The binder covers a surface formed mainly by the target's β-strands, together with an adjoining loop and part of a helix. The target is a DUF493 domain-containing protein from Sulfurimonadaceae.

Target sequence: MAATCIDADYKGEERYTKISLAYDTDEQYKEINAALAKIHEEHKLDRSVYLTTGSNGRKIIVVEYHDDYDREAGEIFEKLMKMLKIEQCNL

Starting minibinder, 89 residues: GPLTAKQIAKIFISRIEGGEPRAKVNVMKKSGPVILYALRDHDSDPDEPEYHVNVVDKNGLPIELGEFSHALVSKDELEDWIEKFLNAN

Predicted starting complex, target first:
Amino acid sequence: MAATCIDADYKGEERYTKISLAYDTDEQYKEINAALAKIHEEHKLDRSVYLTTGSNGRKIIVVEYHDDYDREAGEIFEKLMKMLKIEQCNL
Amino acid sequence: GPLTAKQIAKIFISRIEGGEPRAKVNVMKKSGPVILYALRDHDSDPDEPEYHVNVVDKNGLPIELGEFSHALVSKDELEDWIEKFLNAN
């Protein structure tokens, strides 16, 4: 079986942004946590980070921002896509 | 002595319903100190609130711990989950 890709999702509402990063392997988990640590060094935004499970049983790390950070949260999402090579993996 | 599951659940509910976006409680397991982390689920019905519960490292990042990696629980279920967690190896 080929390795699966990390899948990313972005959901924005007024004063709320949710970034979801679905993964399967321990290597992907470590990559996500390292990326989130680096993001927090670069963007000092108040955030909540938690692990959850999707309806298909897949593990998901979620990052939530609850303030008017829409532009910066969008920048964070784009950085995460690049850091985690999500588009490259899906080609 | 160490906090009981009832005391921990009360702290989480009091802080989160008091307006804190998330709460952390340092607890001692047989395997050593850990940080429990809880927050209100954004998408749950406000009349029937649910809470995400994780274990986190000192930087606030979630730790995978098998069946205790994550829970989405009501207020009534929170104490029971914490009790099971504290009693696990």

Every structure and every effect on binding described here comes from computation, with nothing measured in the laboratory. Mutated positions always belong to the binder.

## Design 1

What follows from combining R to K at position 22, L to I at 39, D to L at 43 and L to I at 61? On the target, R22 engages D46, R47 and S48, L39 touches Y50, D43 pairs with K11 and K18, and L61 meets N33.

Predicted affinity is far lower, and the starting design stays. I39 adds contact with target S48, but K22 loses that serine, L43 forms no salt bridges and I61 only grazes the helix. The lost polar contacts may be responsible, though no mutation is isolated.

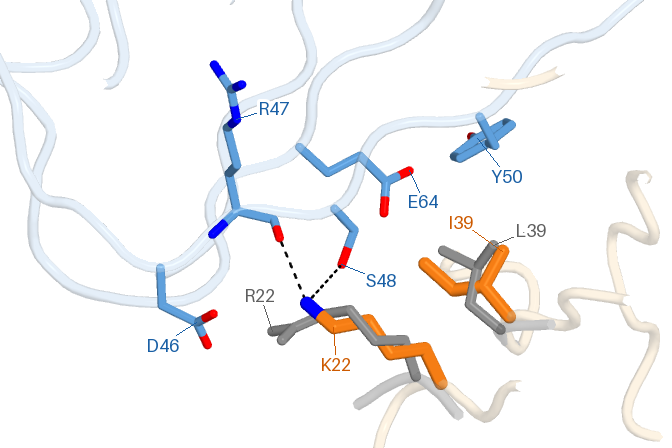
R to K at 22 and L to I at 39, with old side chains gray, new ones orange and target residues, including D46, R47, S48 and Y50, blue. The close-ups each come from a single predicted structure, whose polar contacts are dashed; a bond that most other predictions lack is treated as absent in the text.

## Design 2

Does D to A at position 80 matter, given that this helix residue has no lasting target contact?

Predicted binding is essentially unchanged, and the mutation is dropped. Alanine makes no lasting contact either, which probably explains the result.

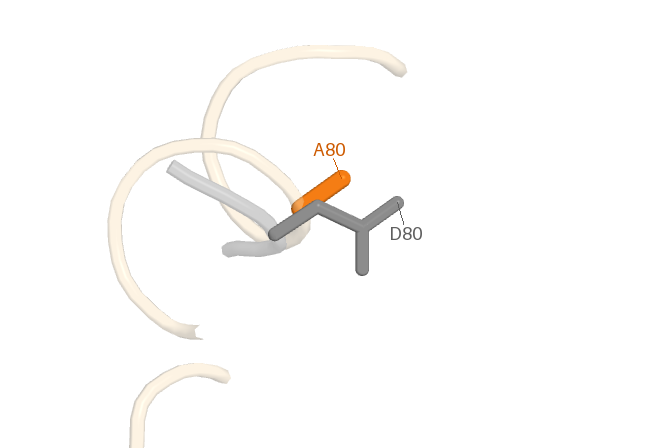
D to A at 80, with no target residue close enough to show.

## Design 3

Loop residue S69 only brushes target L51. What does S to H at position 69 do?

It is predicted to improve binding and is carried forward. Histidine also just brushes L51, while binder L61 gains contact with target V49 and binder E64 stops resting against target Y23 and Y29. These shifts do not clearly explain the gain.

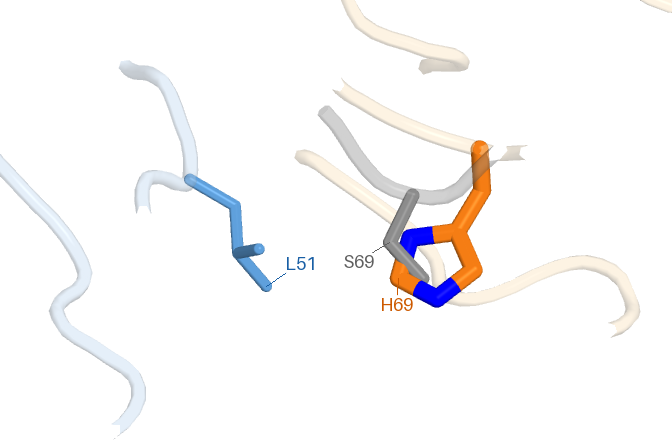
S to H at 69, beside target L51.

## Design 4

Strand residue Y37 hydrogen-bonds to the backbone of target V49. How does Y to Q at position 37 fare?

Predicted affinity is higher, making this the best design so far. Glutamine keeps the same bond. A slimmer, flexible side chain may supply it more comfortably, although the contacts show no difference.

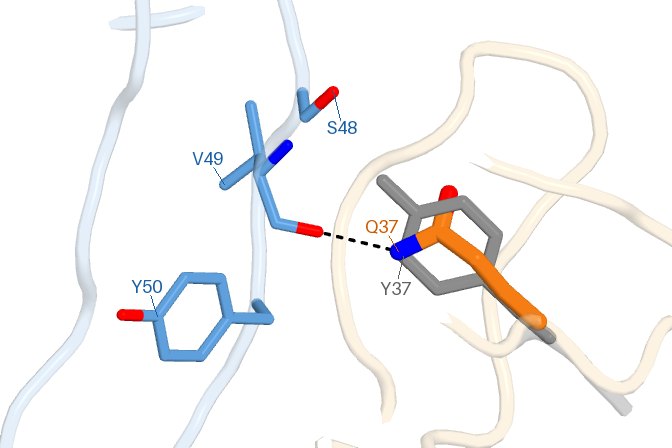
Y to Q at 37, near target S48, V49 and Y50.

## Design 5

Strand residue H70 lies against target L51 and T52 and hydrogen-bonds to T53. What comes of H to F at position 70?

Predicted affinity holds level, so histidine stays. Phenylalanine touches all three residues without the hydrogen bond, and binder L61 loses target N33. Added nonpolar contact may offset these losses.

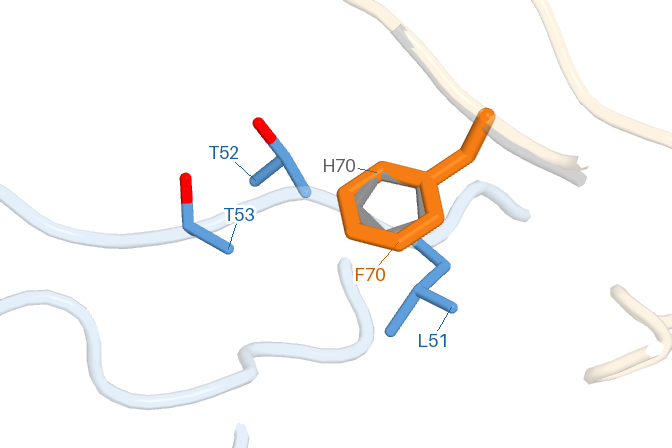
H to F at 70, with target L51, T52 and T53.

## Design 6

Binder loop residue E64 hydrogen-bonds to target Y23, forms a salt bridge with K59, touches L51 and sits near the like-charged D26. What is the effect of E to P at position 64?

Predicted binding is about the same, and the mutation is set aside. Proline rests against target Y29 instead. That contact and relief from charge repulsion plausibly balance the lost bonds.

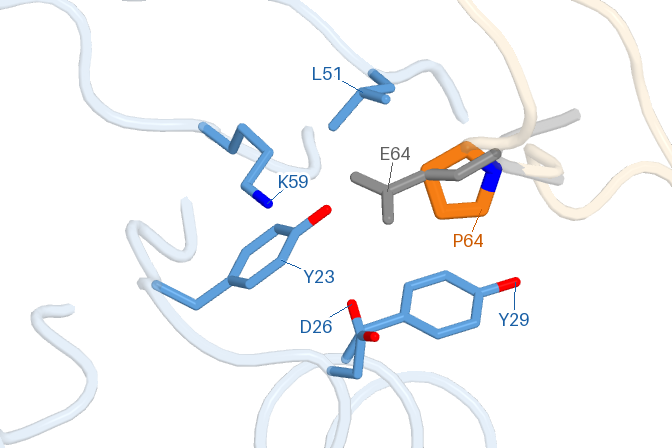
E to P at 64, among target Y23, D26, Y29, L51 and K59.

## Design 7

Strand residue N54 contacts target Y50 and L51 and hydrogen-bonds to the L51 backbone. What happens with N to Y at position 54?

The mutation is predicted to impair binding severely and is discarded. Tyrosine touches target V49 and Y50 and bonds to the V49 backbone, while binder Q37 and H70 lose their hydrogen bonds and binder L61 loses target L36. The large ring seems to disrupt an arrangement that the short amide fits.

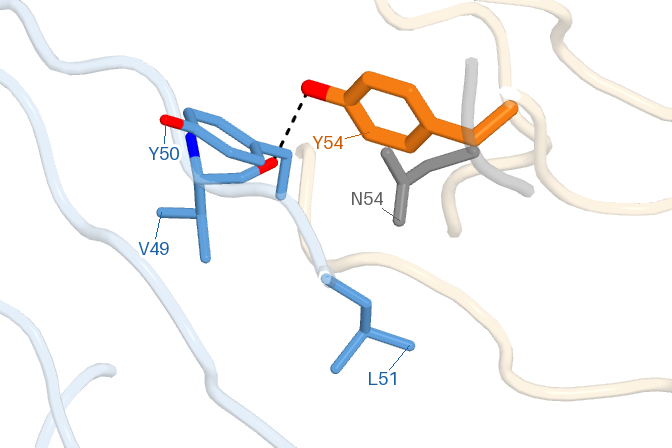
N to Y at 54, beside target V49, Y50 and L51.

## Design 8

Loop residue R22 forms a salt bridge with target D46 and hydrogen-bonds to S48 and the R47 backbone. Where does R to M at position 22 lead?

Predicted affinity is lower, so arginine remains. Methionine merely skims target R47 and S48, probably because it lacks the charge and hydrogen-bond donors that suit this polar patch.

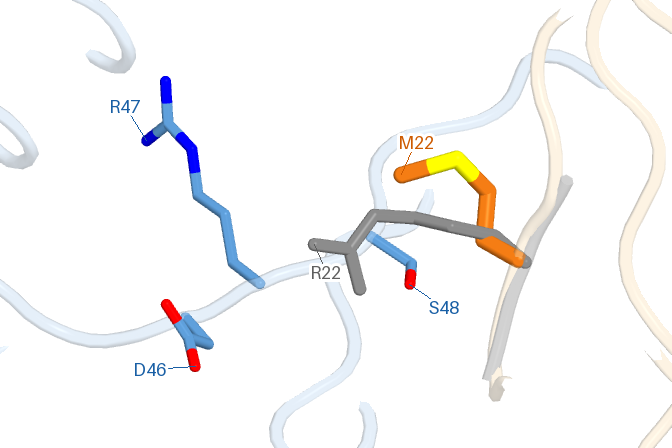
R to M at 22, with target D46, R47 and S48.

## Design 9

How does the binder respond to R to K at position 22, D to E at 41, D to N at 43 and E to M at 64? On the target, R22 engages D46 through S48, D41 grazes Y50, D43 pairs with K11 and K18, and binder E64 bonds to Y23 and K59.

The set is predicted to impair binding and is not kept. K22 retains target D46 but loses the S48 hydrogen bond, E41 still grazes Y50, N43 loses the salt bridges, and M64 simply leans on L51 and K59. Weaker polar pairing is a likely cause, but cannot be pinned on one mutation.

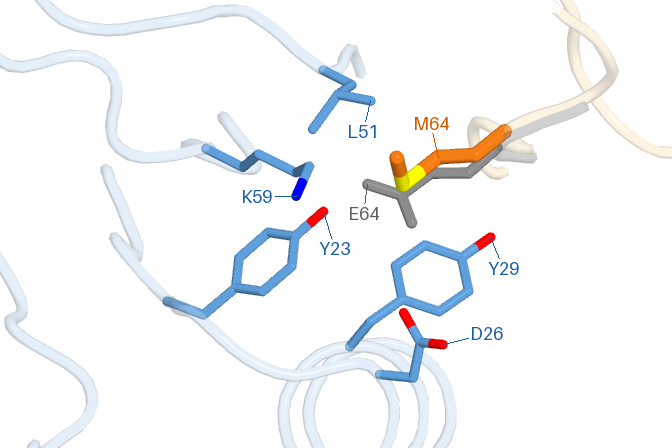
E to M at 64, near target Y23, D26, Y29, L51 and K59.

## Design 10

Strand residue D41 has only glancing contact with target Y50. Does reversing its charge, D to R at position 41, make a difference?

Predicted affinity scarcely moves, and aspartate stays. Arginine finds no steady partner, and binder D43 loses its bridge to target K18, suggesting that this particular bridge is dispensable.

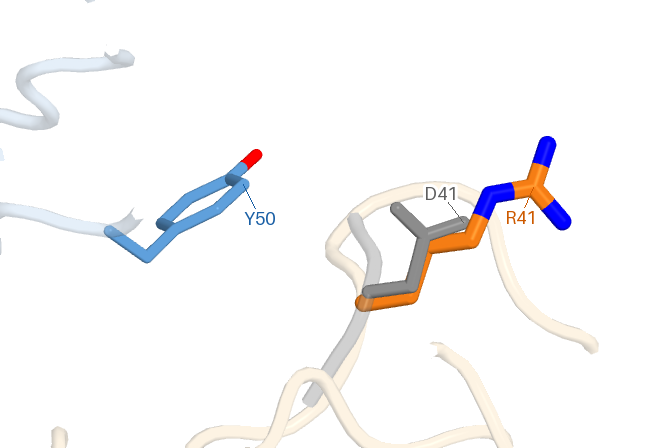
D to R at 41, near target Y50.

## Design 11

What results from L to V at position 39, E to P at 64, F to N at 68 and H to F at 70? Beforehand, L39 touches target Y50, binder E64 bonds to target Y23 and K59, loop residue F68 has no steady partner, and H70 meets target L51 through T53.

Together they are predicted to improve binding, and all four join the best design so far. V39 touches target S48 and Y50, P64 meets Y29, F70 covers L51 and T52, and N68 remains free. The mutations at 64 and 70 are each neutral alone, so the gain may come from the other two or from the combination.

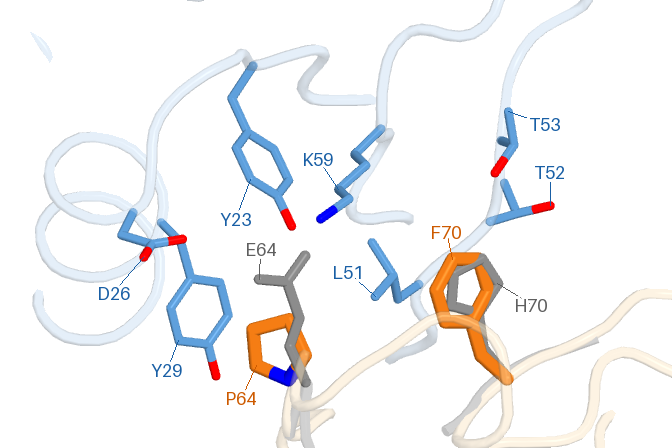
E to P at 64 and H to F at 70, with target residues including Y29, L51, T52 and K59.

## Design 12

Strand residue V56 hardly reaches target V49. What does V to Y at position 56 bring?

Predicted affinity is lower, and valine is retained. Tyrosine contacts target V49 and bonds to the backbone of V49 and Y50, but binder L61 trades V49 for target N33. Displacing that leucine may cost more than the new bonds return.

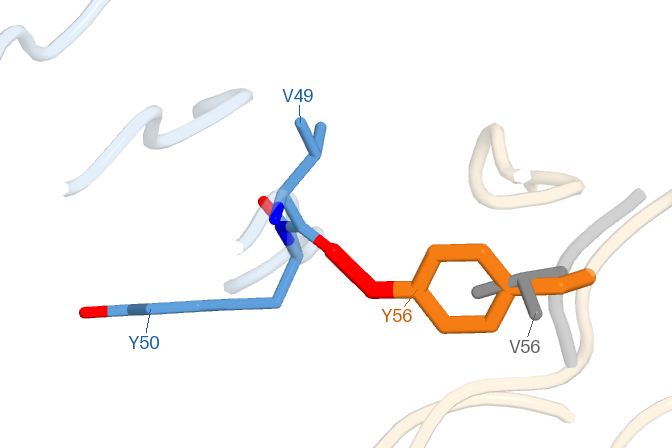
V to Y at 56, beside target V49 and Y50.

## Design 13

Loop residue H42 hydrogen-bonds to target E13 and rests against Y16. How does H to M at position 42 turn out?

No real change in binding is predicted, so histidine stays. Methionine loses the bond but touches target Y16 and H66, and binder D43 no longer sits near the like-charged E13. These effects may cancel.

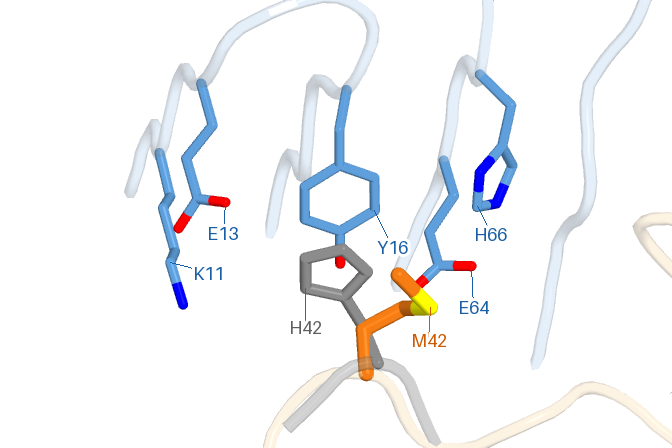
H to M at 42, with target residues including E13, Y16 and H66.

## Design 14

What happens with V to N at position 39, N to E at 54, G to F at 60 and F to Y at 70? Along the target strand, V39 touches S48 and Y50, N54 bonds to the L51 backbone, loop residue G60 skims V49, and F70 covers L51 and T52.

Predicted affinity is much lower, and none is kept. N39 gains a hydrogen bond to target S48, and F60 and Y70 make much the same contacts as before, but E54 loses target L51 and binder H52 loses T52. Losing the backbone bond would fit design 7, although the other mutations may contribute.

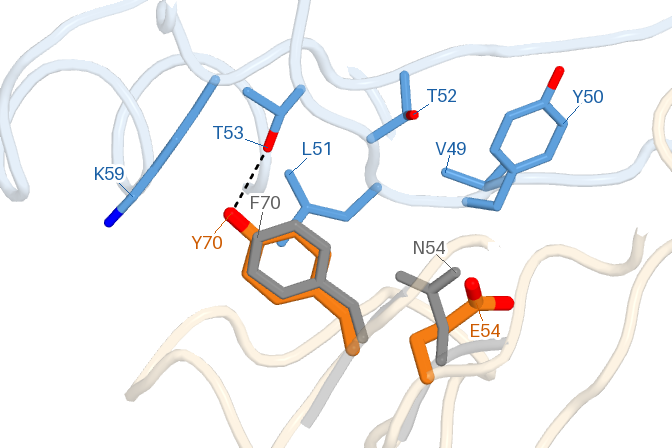
F to Y at 70 and N to E at 54, with target V49 through T53 and K59.

## Design 15

Loop residue I63 lightly touches target Y29. What does I to M at position 63 change?

Predicted binding is comparable, and isoleucine remains. Methionine touches Y29 just as lightly, so this side chain appears peripheral.

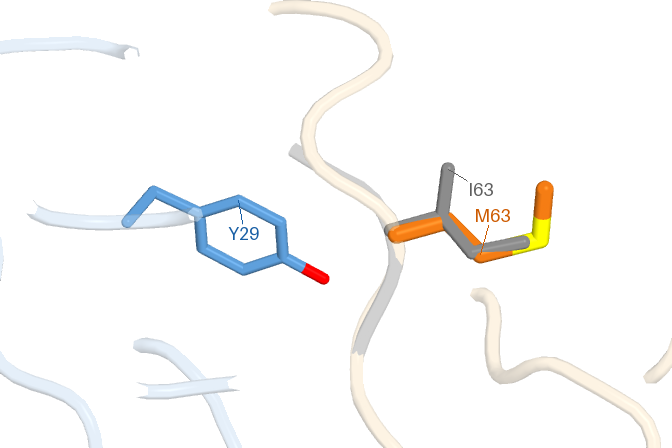
I to M at 63, near target Y29.

## Design 16

With binder H42 still bonded to target E13 and lying against Y16, what follows from H to I at position 42?

Predicted affinity stays about level, and the mutation is not adopted. Isoleucine keeps Y16 and loses the bond, while binder D43 is no longer close to target E13. As with methionine, reduced repulsion may compensate.

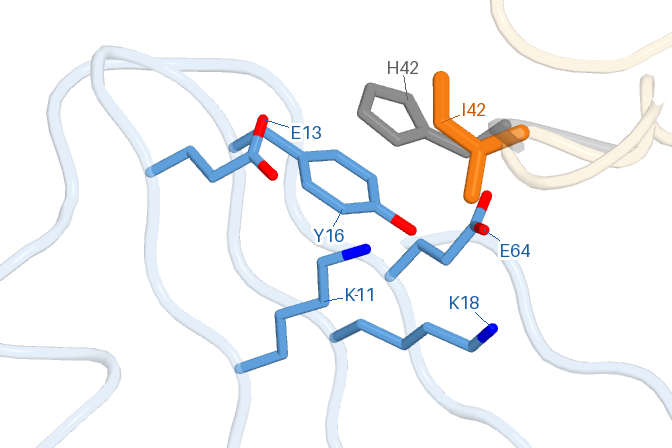
H to I at 42, with target residues including K11, E13, Y16 and K18.

## Design 17

What comes of H to W at position 42, N to Y at 54, L to D at 61 and P to V at 62? H42 meets target E13 and Y16, and N54 bonds to target L51. In a binder loop, L61 touches target L36 and V49, while P62 lies along V49 through L51 and bonds through its backbone to Y29.

The combination is predicted to impair binding greatly and is rejected. The binder cannot be placed reliably, so its new contacts are unknown. Y54 is already damaging alone, and a charge at the nonpolar site of position 61 may add to the harm.

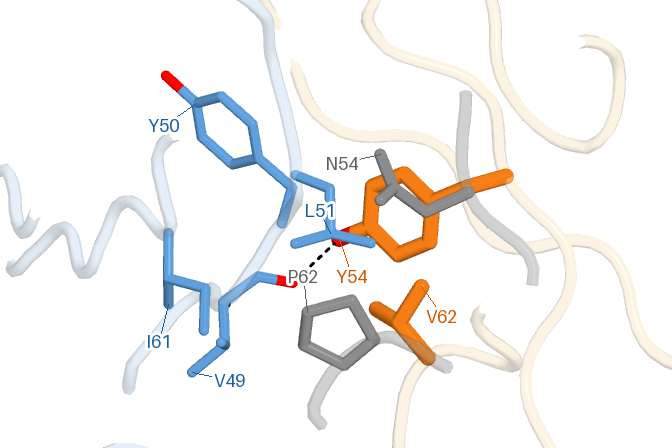
P to V at 62 and N to Y at 54, with target V49, Y50, L51 and I61.

## What the predictions favor

The best overall is design 11, with a confidently modelled interface and far higher predicted affinity than the start. It carries Q37, V39, P64, N68, H69 and F70.

Final sequence: GPLTAKQIAKIFISRIEGGEPRAKVNVMKKSGPVILQAVRDHDSDPDEPEYHVNVVDKNGLPIPLGENHFALVSKDELEDWIEKFLNAN

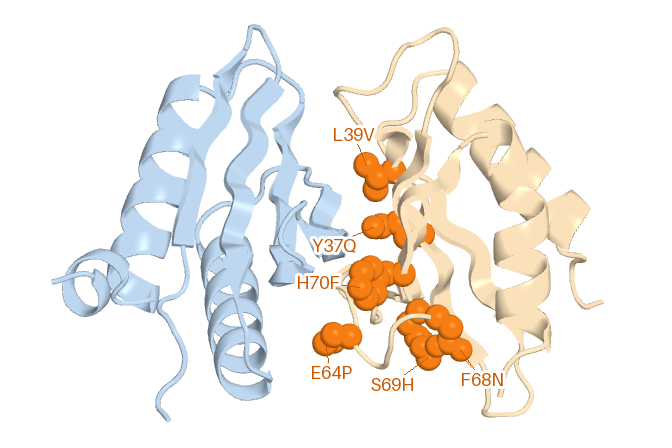
The final complex, with the target pale blue, the binder pale orange and side chains that differ from the start as orange spheres.

The predictions favor a binder centered on the target strand from S48 to T52. Amides at binder positions 37 and 54 hydrogen-bond to its backbone, surrounded by contacts from H52 and the nonpolar V39, L61, P62 and F70. Arginine at 22 suits the patch around target D46. Aspartate at 43 complements target K11 and K18, though it is never mutated alone, and histidine at 69 is favored for unclear reasons.

Binder positions 41, 42, 63, 64 and 80 tolerate the single mutations tried. The predictions argue against removing the charge and hydrogen-bond donors at 22, replacing the short amide at 54, or crowding the target strand with tyrosine at 54 or 56, even when it brings new hydrogen bonds.